# A nanobody against an actinomycete I36 peptidase inhibitor

The starting design is a 122-residue nanobody that sits with all three CDR loops against its target, a family I36 peptidase inhibitor from Actinomycetes. All structures and binding effects here are computed and would need to be confirmed by experiment.

Target sequence: MTSRLRSALLAVGMSVTAALTPAGVAHADRASTAGAIGSCPSGYLCLYTGTDFAGDQFTVTSLVPNGTCVSLVDHGWGDRAHSAVNTHNSGAAMFMNDGCLGGPYQVPANSSLASFGGFTPRSVWVPRAW

Starting nanobody: QVQLVESGGGLVQAGGSLRLSCAASGRTSSIIMIGWFRQAPGKERDIVAAITWSDGKTYYADSVKGRFTISRDNAKNTVYLQMNSLKPEDTAVYYCNAPEYDPSLGPIPASWGQGTQVTVSS

Predicted starting complex, target first:
Amino acid sequence: MTSRLRSALLAVGMSVTAALTPAGVAHADRASTAGAIGSCPSGYLCLYTGTDFAGDQFTVTSLVPNGTCVSLVDHGWGDRAHSAVNTHNSGAAMFMNDGCLGGPYQVPANSSLASFGGFTPRSVWVPRAW
Amino acid sequence: QVQLVESGGGLVQAGGSLRLSCAASGRTSSIIMIGWFRQAPGKERDIVAAITWSDGKTYYADSVKGRFTISRDNAKNTVYLQMNSLKPEDTAVYYCNAPEYDPSLGPIPASWGQGTQVTVSS
């Protein structure tokens, strides 16, 4: 019986391309490395391309107090996410249509969703970071 | 908390135009986005268009793109749907809707109003 220890990827060459968000309403960022809930900054919604928080990460929060809708399509993230972490003290939501249209698929406060089933979002609503 | 009332529907010939209104009242300072939806007899309610409050960004279903325009008047707390080049398949009850907001859950489904009937004759 061979037990392979997971290789710790000690030489993670991270090319973090910070996407410039439009001023005033939201901060969004992309990372090419993910896979742990702890990699989600406090006060953010984090989306992952794989289930179980694996794959590439997209992080987003609102800069305005009432929260805001963020188009995943405009950030090249439409229909890509399959798991999520919400580190806000308030709920966030995902939507199958761009523009936060239709019924919400909720990501409750301080929670995570390891899988969405067959759902893939095209937009999100996020509360303020603080 | 926010009350939304649709108006402006009616009977129009194909190729004609109508302007629908969605008047908001109550806690209108909490509006994040408003969407227009429609439901034809025997069909599911479909998205038509939406507008976000923070930056005025607009979204359209493919079937109405180029013919319909959503806009807002913040002073009147009203969202409009300008419908041009109307077709018989645009016949439906039109609803405006915005998510209700729960402090813990965020956006939650809101109740639907009575809507406004649009009928496009050939």

Residues are numbered sequentially along each chain, without an antibody numbering scheme. In CDR1, Ile32 rests on target Trp125 and Met33 on target Cys100. Framework Ile47 and CDR2 Ala50 meet target Leu101. Elsewhere in CDR2, Thr52 touches target Cys69, Ser54 hydrogen-bonds to target Thr68, Lys57 pairs with target Asp74, and Tyr59 covers target Asp98 and Gly99. CDR3 reaches across the target's strand residues Ala93, Phe95, Gln106 and Trp125 to loop residues on either side.

Each design is compared with the baseline, the best design up to that point. Replacements are always in the binder.

## Ile32 to Val and Leu105 to Phe

With Ile32 to Val in CDR1 and Leu105 to Phe in CDR3, the design underperforms in silico. Ile32 lies against target Trp125, while Leu105 only grazes target Gly91, Ala92 and Gln106. Valine may offer the tryptophan too little surface, or phenylalanine may be too bulky. The variant has no reliable pose, and the two effects cannot be separated.

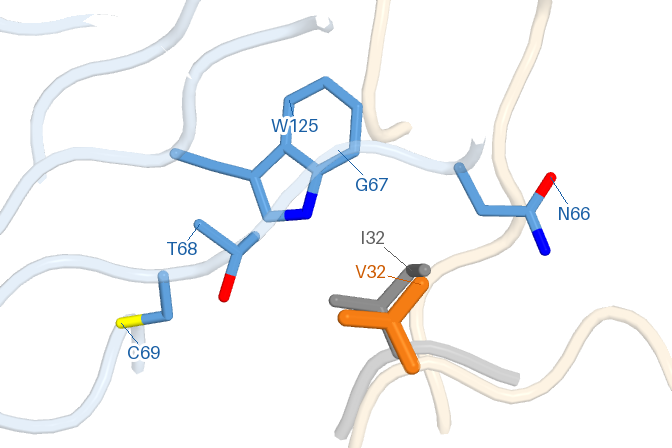
Ile32 to Val near target Cys69 and Trp125, with the old side chain gray, the new one orange and target residues blue. Dashes in these pictures mark polar contacts in a single prediction; the text counts only contacts that most of the models share.

## Tyr101 to Ala

Tyr101 to Ala, in CDR3, comes out far behind in the prediction. The tyrosine lies against target Trp125, and with alanine the model cannot place the binder confidently. A methyl group is probably too short to cover the indole ring.

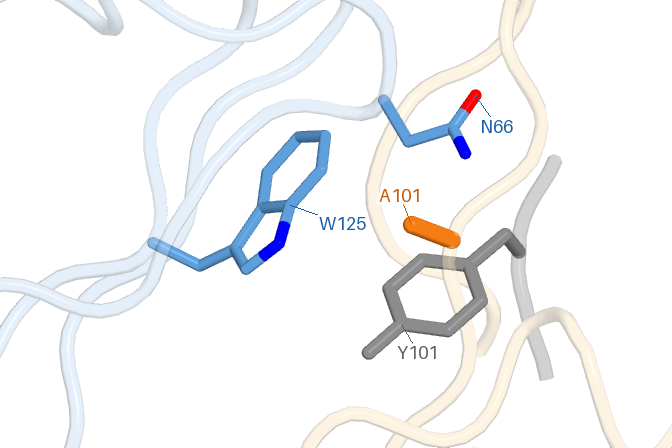
Tyr101 to Ala beside target Asn66 and Trp125.

## Lys57 to Met

After Lys57 to Met in CDR2, the design is much less likely to bind, by the model. Methionine has similar reach but lacks the charge for the salt bridge to target Asp74. No dependable pose emerges, which suggests that the starting arrangement relies on this pairing.

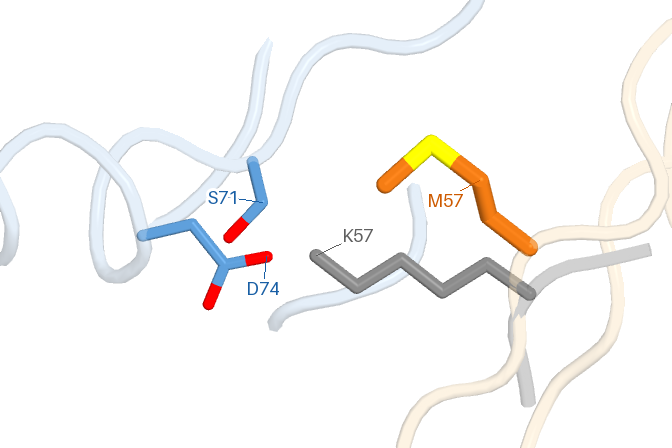
Lys57 to Met near target Ser71 and Asp74.

## Gly106 to Thr

The CDR3 replacement Gly106 to Thr underperforms heavily in silico. The glycine has only glancing contact with target Gly91 and Trp125, yet the variant's placement is uncertain. A branched side chain may not fit here, or the loop may need backbone angles that glycine adopts most easily.

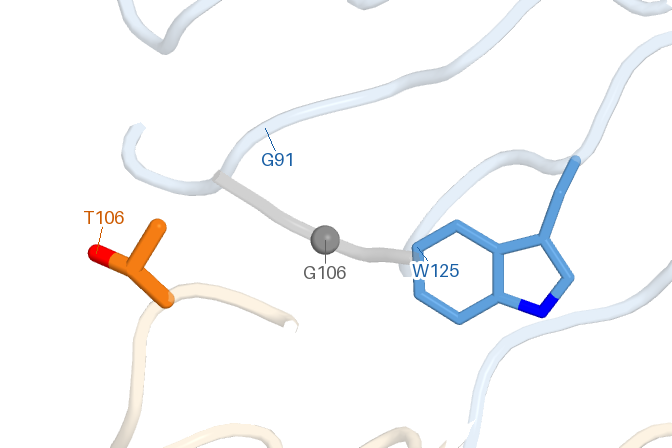
Gly106 to Thr, laid onto the earlier design's pose, near target Gly91 and Trp125.

## Met33 to Tyr and Tyr101 to Arg

Combining Met33 to Tyr in CDR1 with Tyr101 to Arg in CDR3 puts the design ahead in the prediction, and it becomes the baseline. Where methionine met target Cys100, tyrosine covers target Leu101 as well. Arg101 keeps the contact with target Trp125, lies against target Asn66 and hydrogen-bonds to its backbone. Unlike alanine, arginine is long enough to cover an aromatic ring, and its tip donates hydrogen bonds.

The pose also shifts. Binder Tyr59 settles on target Leu101, and the salt bridge from binder Lys57 to target Asp74 disappears, so it seems dispensable in this arrangement. Neither replacement can be credited alone.

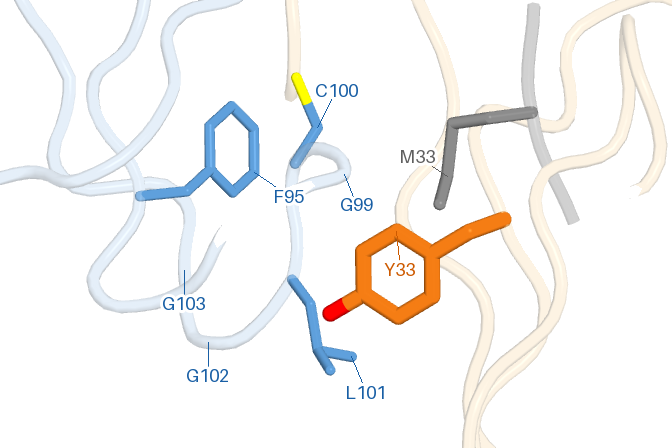
Met33 to Tyr beside target Phe95 and the loop from Gly99 to Gly103.

## Pro109 to Lys

Pro109 to Lys, in CDR3, leaves the design far less likely to bind, by the model. The proline rests against target Pro104, whereas the lysine variant finds no convincing pose. A flexible, charged side chain may give up both that nonpolar contact and proline's restraint on the loop.

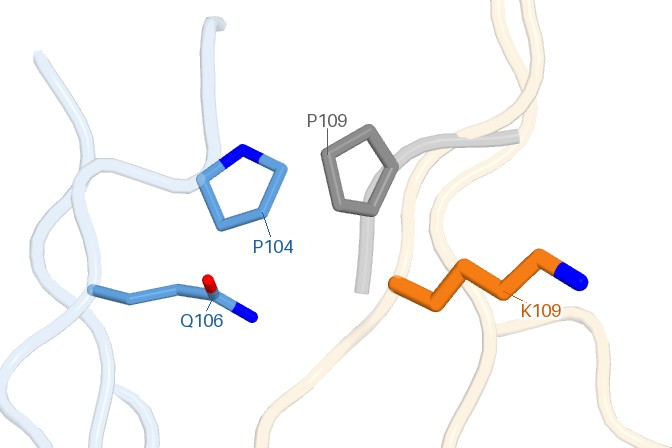
Pro109 to Lys near target Pro104 and Gln106.

## Thr52 to Tyr

Thr52 to Tyr, in CDR2, outperforms the baseline in silico and is carried forward. In the shifted pose, threonine scarcely reaches target Gly99. Tyrosine lies against that residue and hydrogen-bonds to its backbone, while framework Phe37 gains contact with target Gly102. Glycine leaves the main chain exposed, which plausibly suits a flat ring with a hydroxyl group.

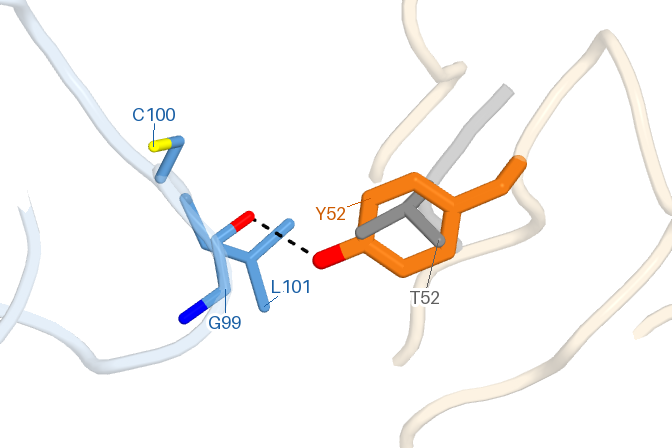
Thr52 to Tyr beside target Gly99, Cys100 and Leu101.

## Pro107 to Trp

With Pro107 to Trp in CDR3, the design falls far behind in the prediction. The proline nestles among target Ala93, Phe95, Pro104 and Trp125, and its backbone hydrogen-bonds to target Gln106. Tryptophan is probably too large for this space, and the model gives the variant no trustworthy placement.

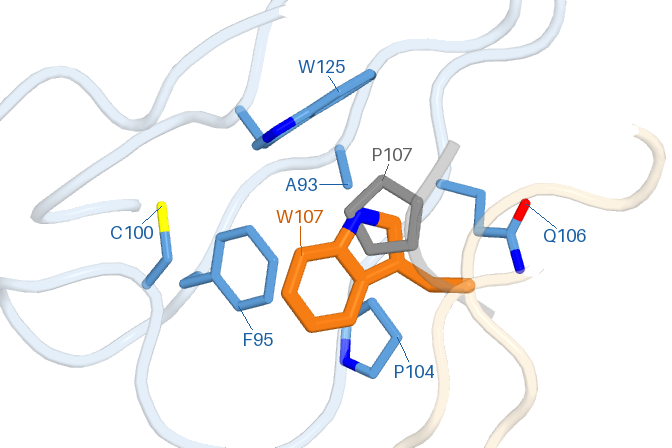
Pro107 to Trp among target Ala93, Phe95, Pro104, Gln106 and Trp125.

## Tyr59 to Asp

Tyr59 to Asp, in CDR2, makes the design less likely to bind, by the model. The tyrosine ring covers target Leu101, which aspartate only brushes. A short, charged group is a poor partner for leucine, and the lost nonpolar contact probably explains the decline.

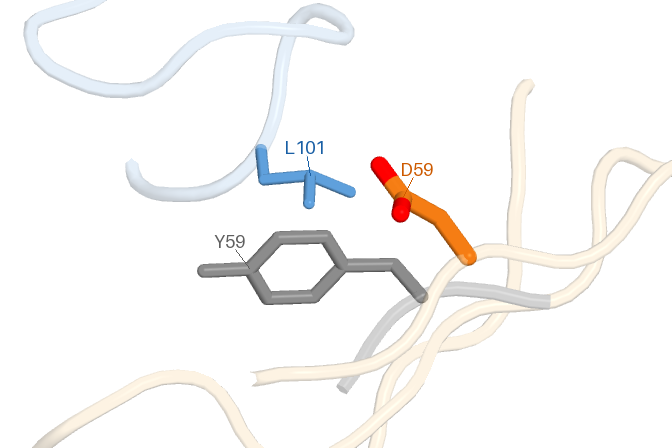
Tyr59 to Asp beside target Leu101.

## Pro109 to Tyr

The design carrying Pro109 to Tyr in CDR3 underperforms by a wide margin in silico. Tyrosine keeps proline's contact with target Pro104, extends over target Gly102 and Gly103, and hydrogen-bonds to the Gly102 backbone. Binder Tyr52 also gains target Leu101, although binder Pro107 loses target Pro104. These mostly added contacts do not explain the result. Taken with the lysine variant, it suggests that proline matters here for the shape of the loop.

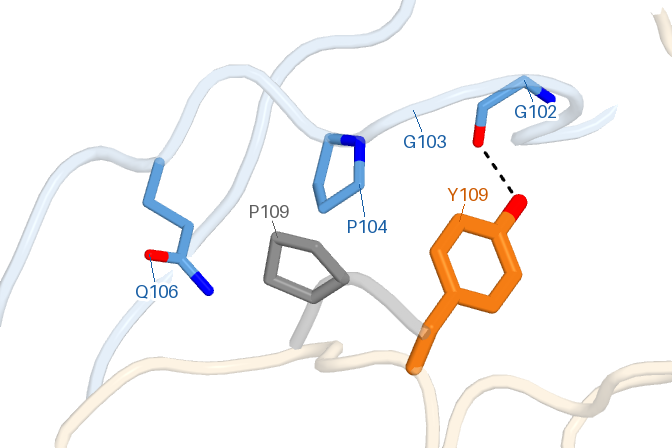
Pro109 to Tyr near target Gly102, Gly103, Pro104 and Gln106.

## Pro107 to Thr

Pro107 to Thr comes out well behind in the prediction, a large setback. The model can no longer position the binder with confidence. Threonine is close to proline in size, but it brings a hydroxyl toward target Ala93, Phe95 and Trp125 and frees the CDR3 backbone. Together with the tryptophan result, this points to a need for a compact, rigid, nonpolar residue.

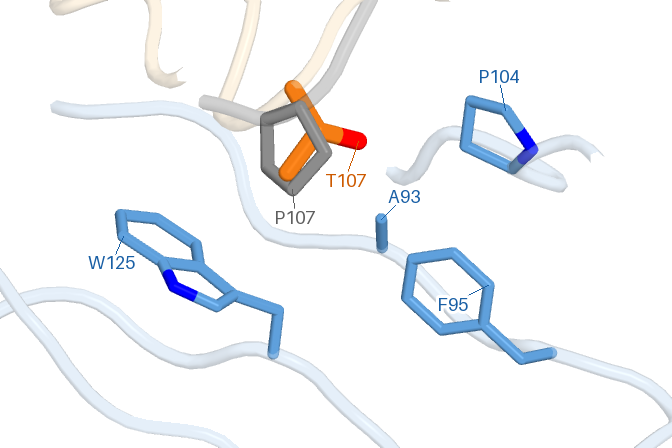
Pro107 to Thr among target Ala93, Phe95, Pro104 and Trp125.

## Pro99 to Leu

Pro99 to Leu, near the start of CDR3, is more likely to bind, by the model, and becomes the baseline. The proline only skims target Gly102, whereas leucine reaches target Phe95 and Pro104. Binder Pro107 loses its contact with target Pro104, but the longer side chain appears to compensate by covering more of this hydrophobic patch.

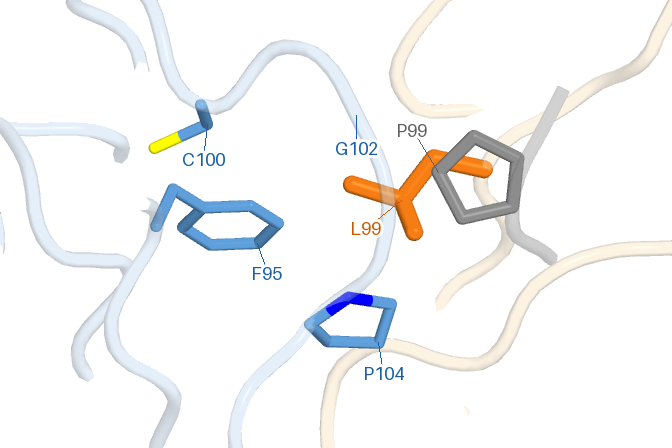
Pro99 to Leu near target Phe95, Cys100, Gly102 and Pro104.

## Tyr52 to Ile and Asp102 to Thr

Together, Tyr52 to Ile in CDR2 and Asp102 to Thr in CDR3 strongly underperform in silico. Isoleucine lacks the ring and hydroxyl with which tyrosine engages target Gly99, and the variant has no reliable pose. That loss is a plausible cause. Binder Asp102 has no lasting target contact, but it may support its own loop, so the cause remains unresolved.

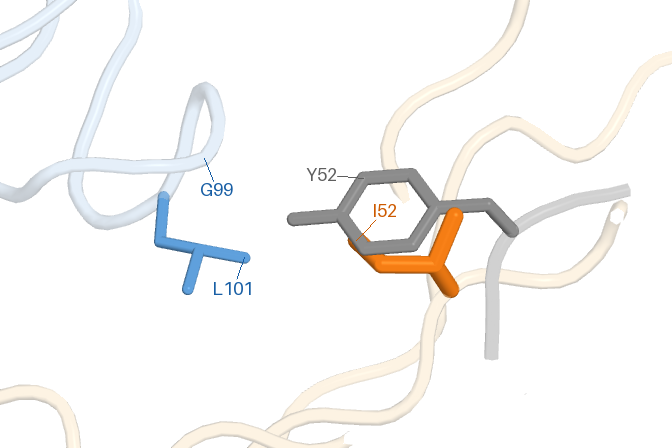
Tyr52 to Ile beside target Gly99 and Leu101.

## Ser104 to Asn

Ser104 to Asn, in CDR3, comes out about level in the prediction, and serine is retained. Both residues hydrogen-bond to target Gly91, backbone to backbone. Because that bond does not use the side chain, exchanging small, neutral polar residues would be expected to matter little.

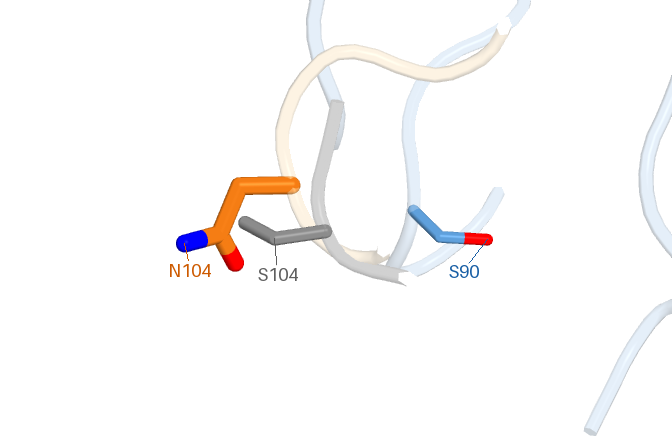
Ser104 to Asn near target Ser90.

## Ile108 to Met

With Ile108 to Met in CDR3, the design outperforms the baseline in silico and takes its place. Isoleucine lightly touches target Gln106, and methionine lightly touches both that residue and target Pro104. Framework Ile47 gains contact with target Leu101, while binder Pro109 loses target Pro104. The direct contacts are too faint to explain the gain, though an unbranched side chain may let the interface settle differently.

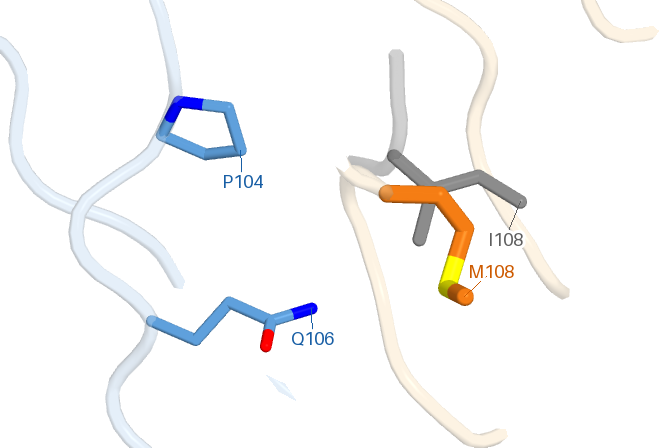
Ile108 to Met near target Pro104 and Gln106.

## Leu105 to Lys

Leu105 to Lys, in CDR3, is about as likely to bind as the baseline, by the model, and leucine stays. Either side chain merely brushes target Gly91 and Gln106. The position probably lies at the rim of the interface, where a charge can remain in water.

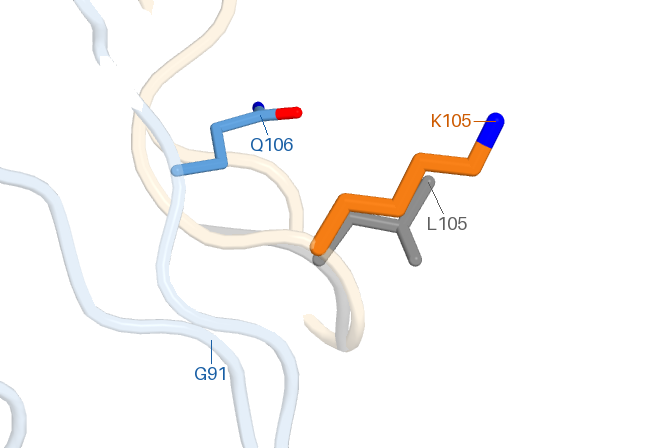
Leu105 to Lys near target Gly91 and Gln106.

## Leu99 to Val and Ser104 to Asp

The CDR3 pair Leu99 to Val and Ser104 to Asp comes out behind in the prediction. Valine falls short of target Phe95 and Pro104 and, like the original proline, only skims target Gly102. Asp104 keeps the backbone bond to target Gly91. Binder Tyr33 loses its packing and hydrogen bond with target Cys100, while binder Tyr52 gains target Leu101. The shorter side chain at 99 is the likelier cause, but the new charge may contribute.

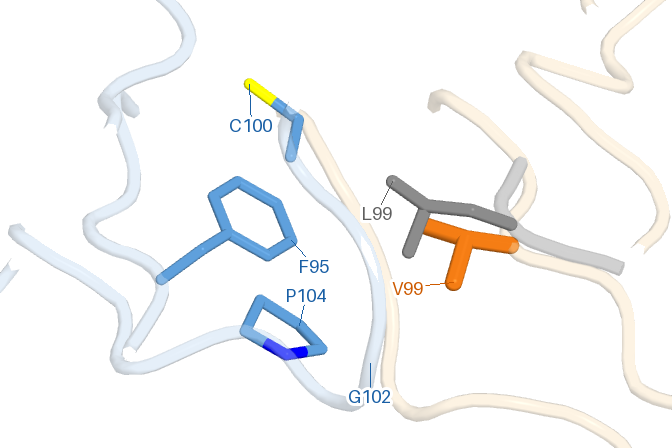
Leu99 to Val near target Phe95, Cys100, Gly102 and Pro104.

## The resulting design

The best design overall carries Met33 to Tyr, Thr52 to Tyr, Pro99 to Leu, Tyr101 to Arg and Ile108 to Met. It far outperforms the starting design in silico, and its interface is predicted with confidence.

Final nanobody: QVQLVESGGGLVQAGGSLRLSCAASGRTSSIIYIGWFRQAPGKERDIVAAIYWSDGKTYYADSVKGRFTISRDNAKNTVYLQMNSLKPEDTAVYYCNALERDPSLGPMPASWGQGTQVTVSS

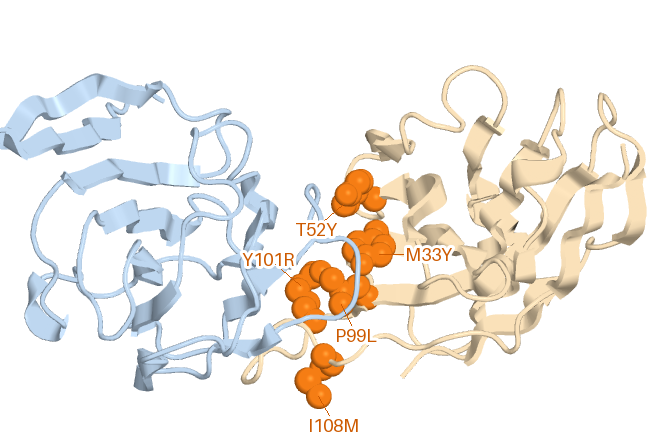
The whole final complex, with the target pale blue, the binder pale orange and the side chains that differ from the start as orange spheres.

## What this target wants from a binder

Along the target's loop from Gly99 to Gly102, the predictions favor aromatic side chains that can also bond to exposed backbone. Binder Tyr52 does this at target Gly99, and binder Tyr33 at target Cys100 and Gly102. Target Leu101 prefers nonpolar cover, supplied by binder Tyr33, Phe37, Ile47 and Tyr59.

On the neighboring hydrophobic patch, the predictions favor a compact proline at binder position 107 and the reach of leucine at 99, both meeting target Phe95 and Pro104. Target Trp125 is also covered by binder Ile32 and by a long side chain at 101, where arginine bonds to the backbone of target Asn66. Methionine is preferred to isoleucine at binder position 108, for unclear reasons. Binder position 104 bonds through its backbone and accepts serine or asparagine, while 105 tolerates lysine.

The predictions argue against replacing binder Gly106, Pro107 or Pro109, which probably shape CDR3, against truncating position 101, and against putting a short, charged residue at 59. Added contacts alone do not ensure better predicted binding, as tyrosine at binder position 109 shows.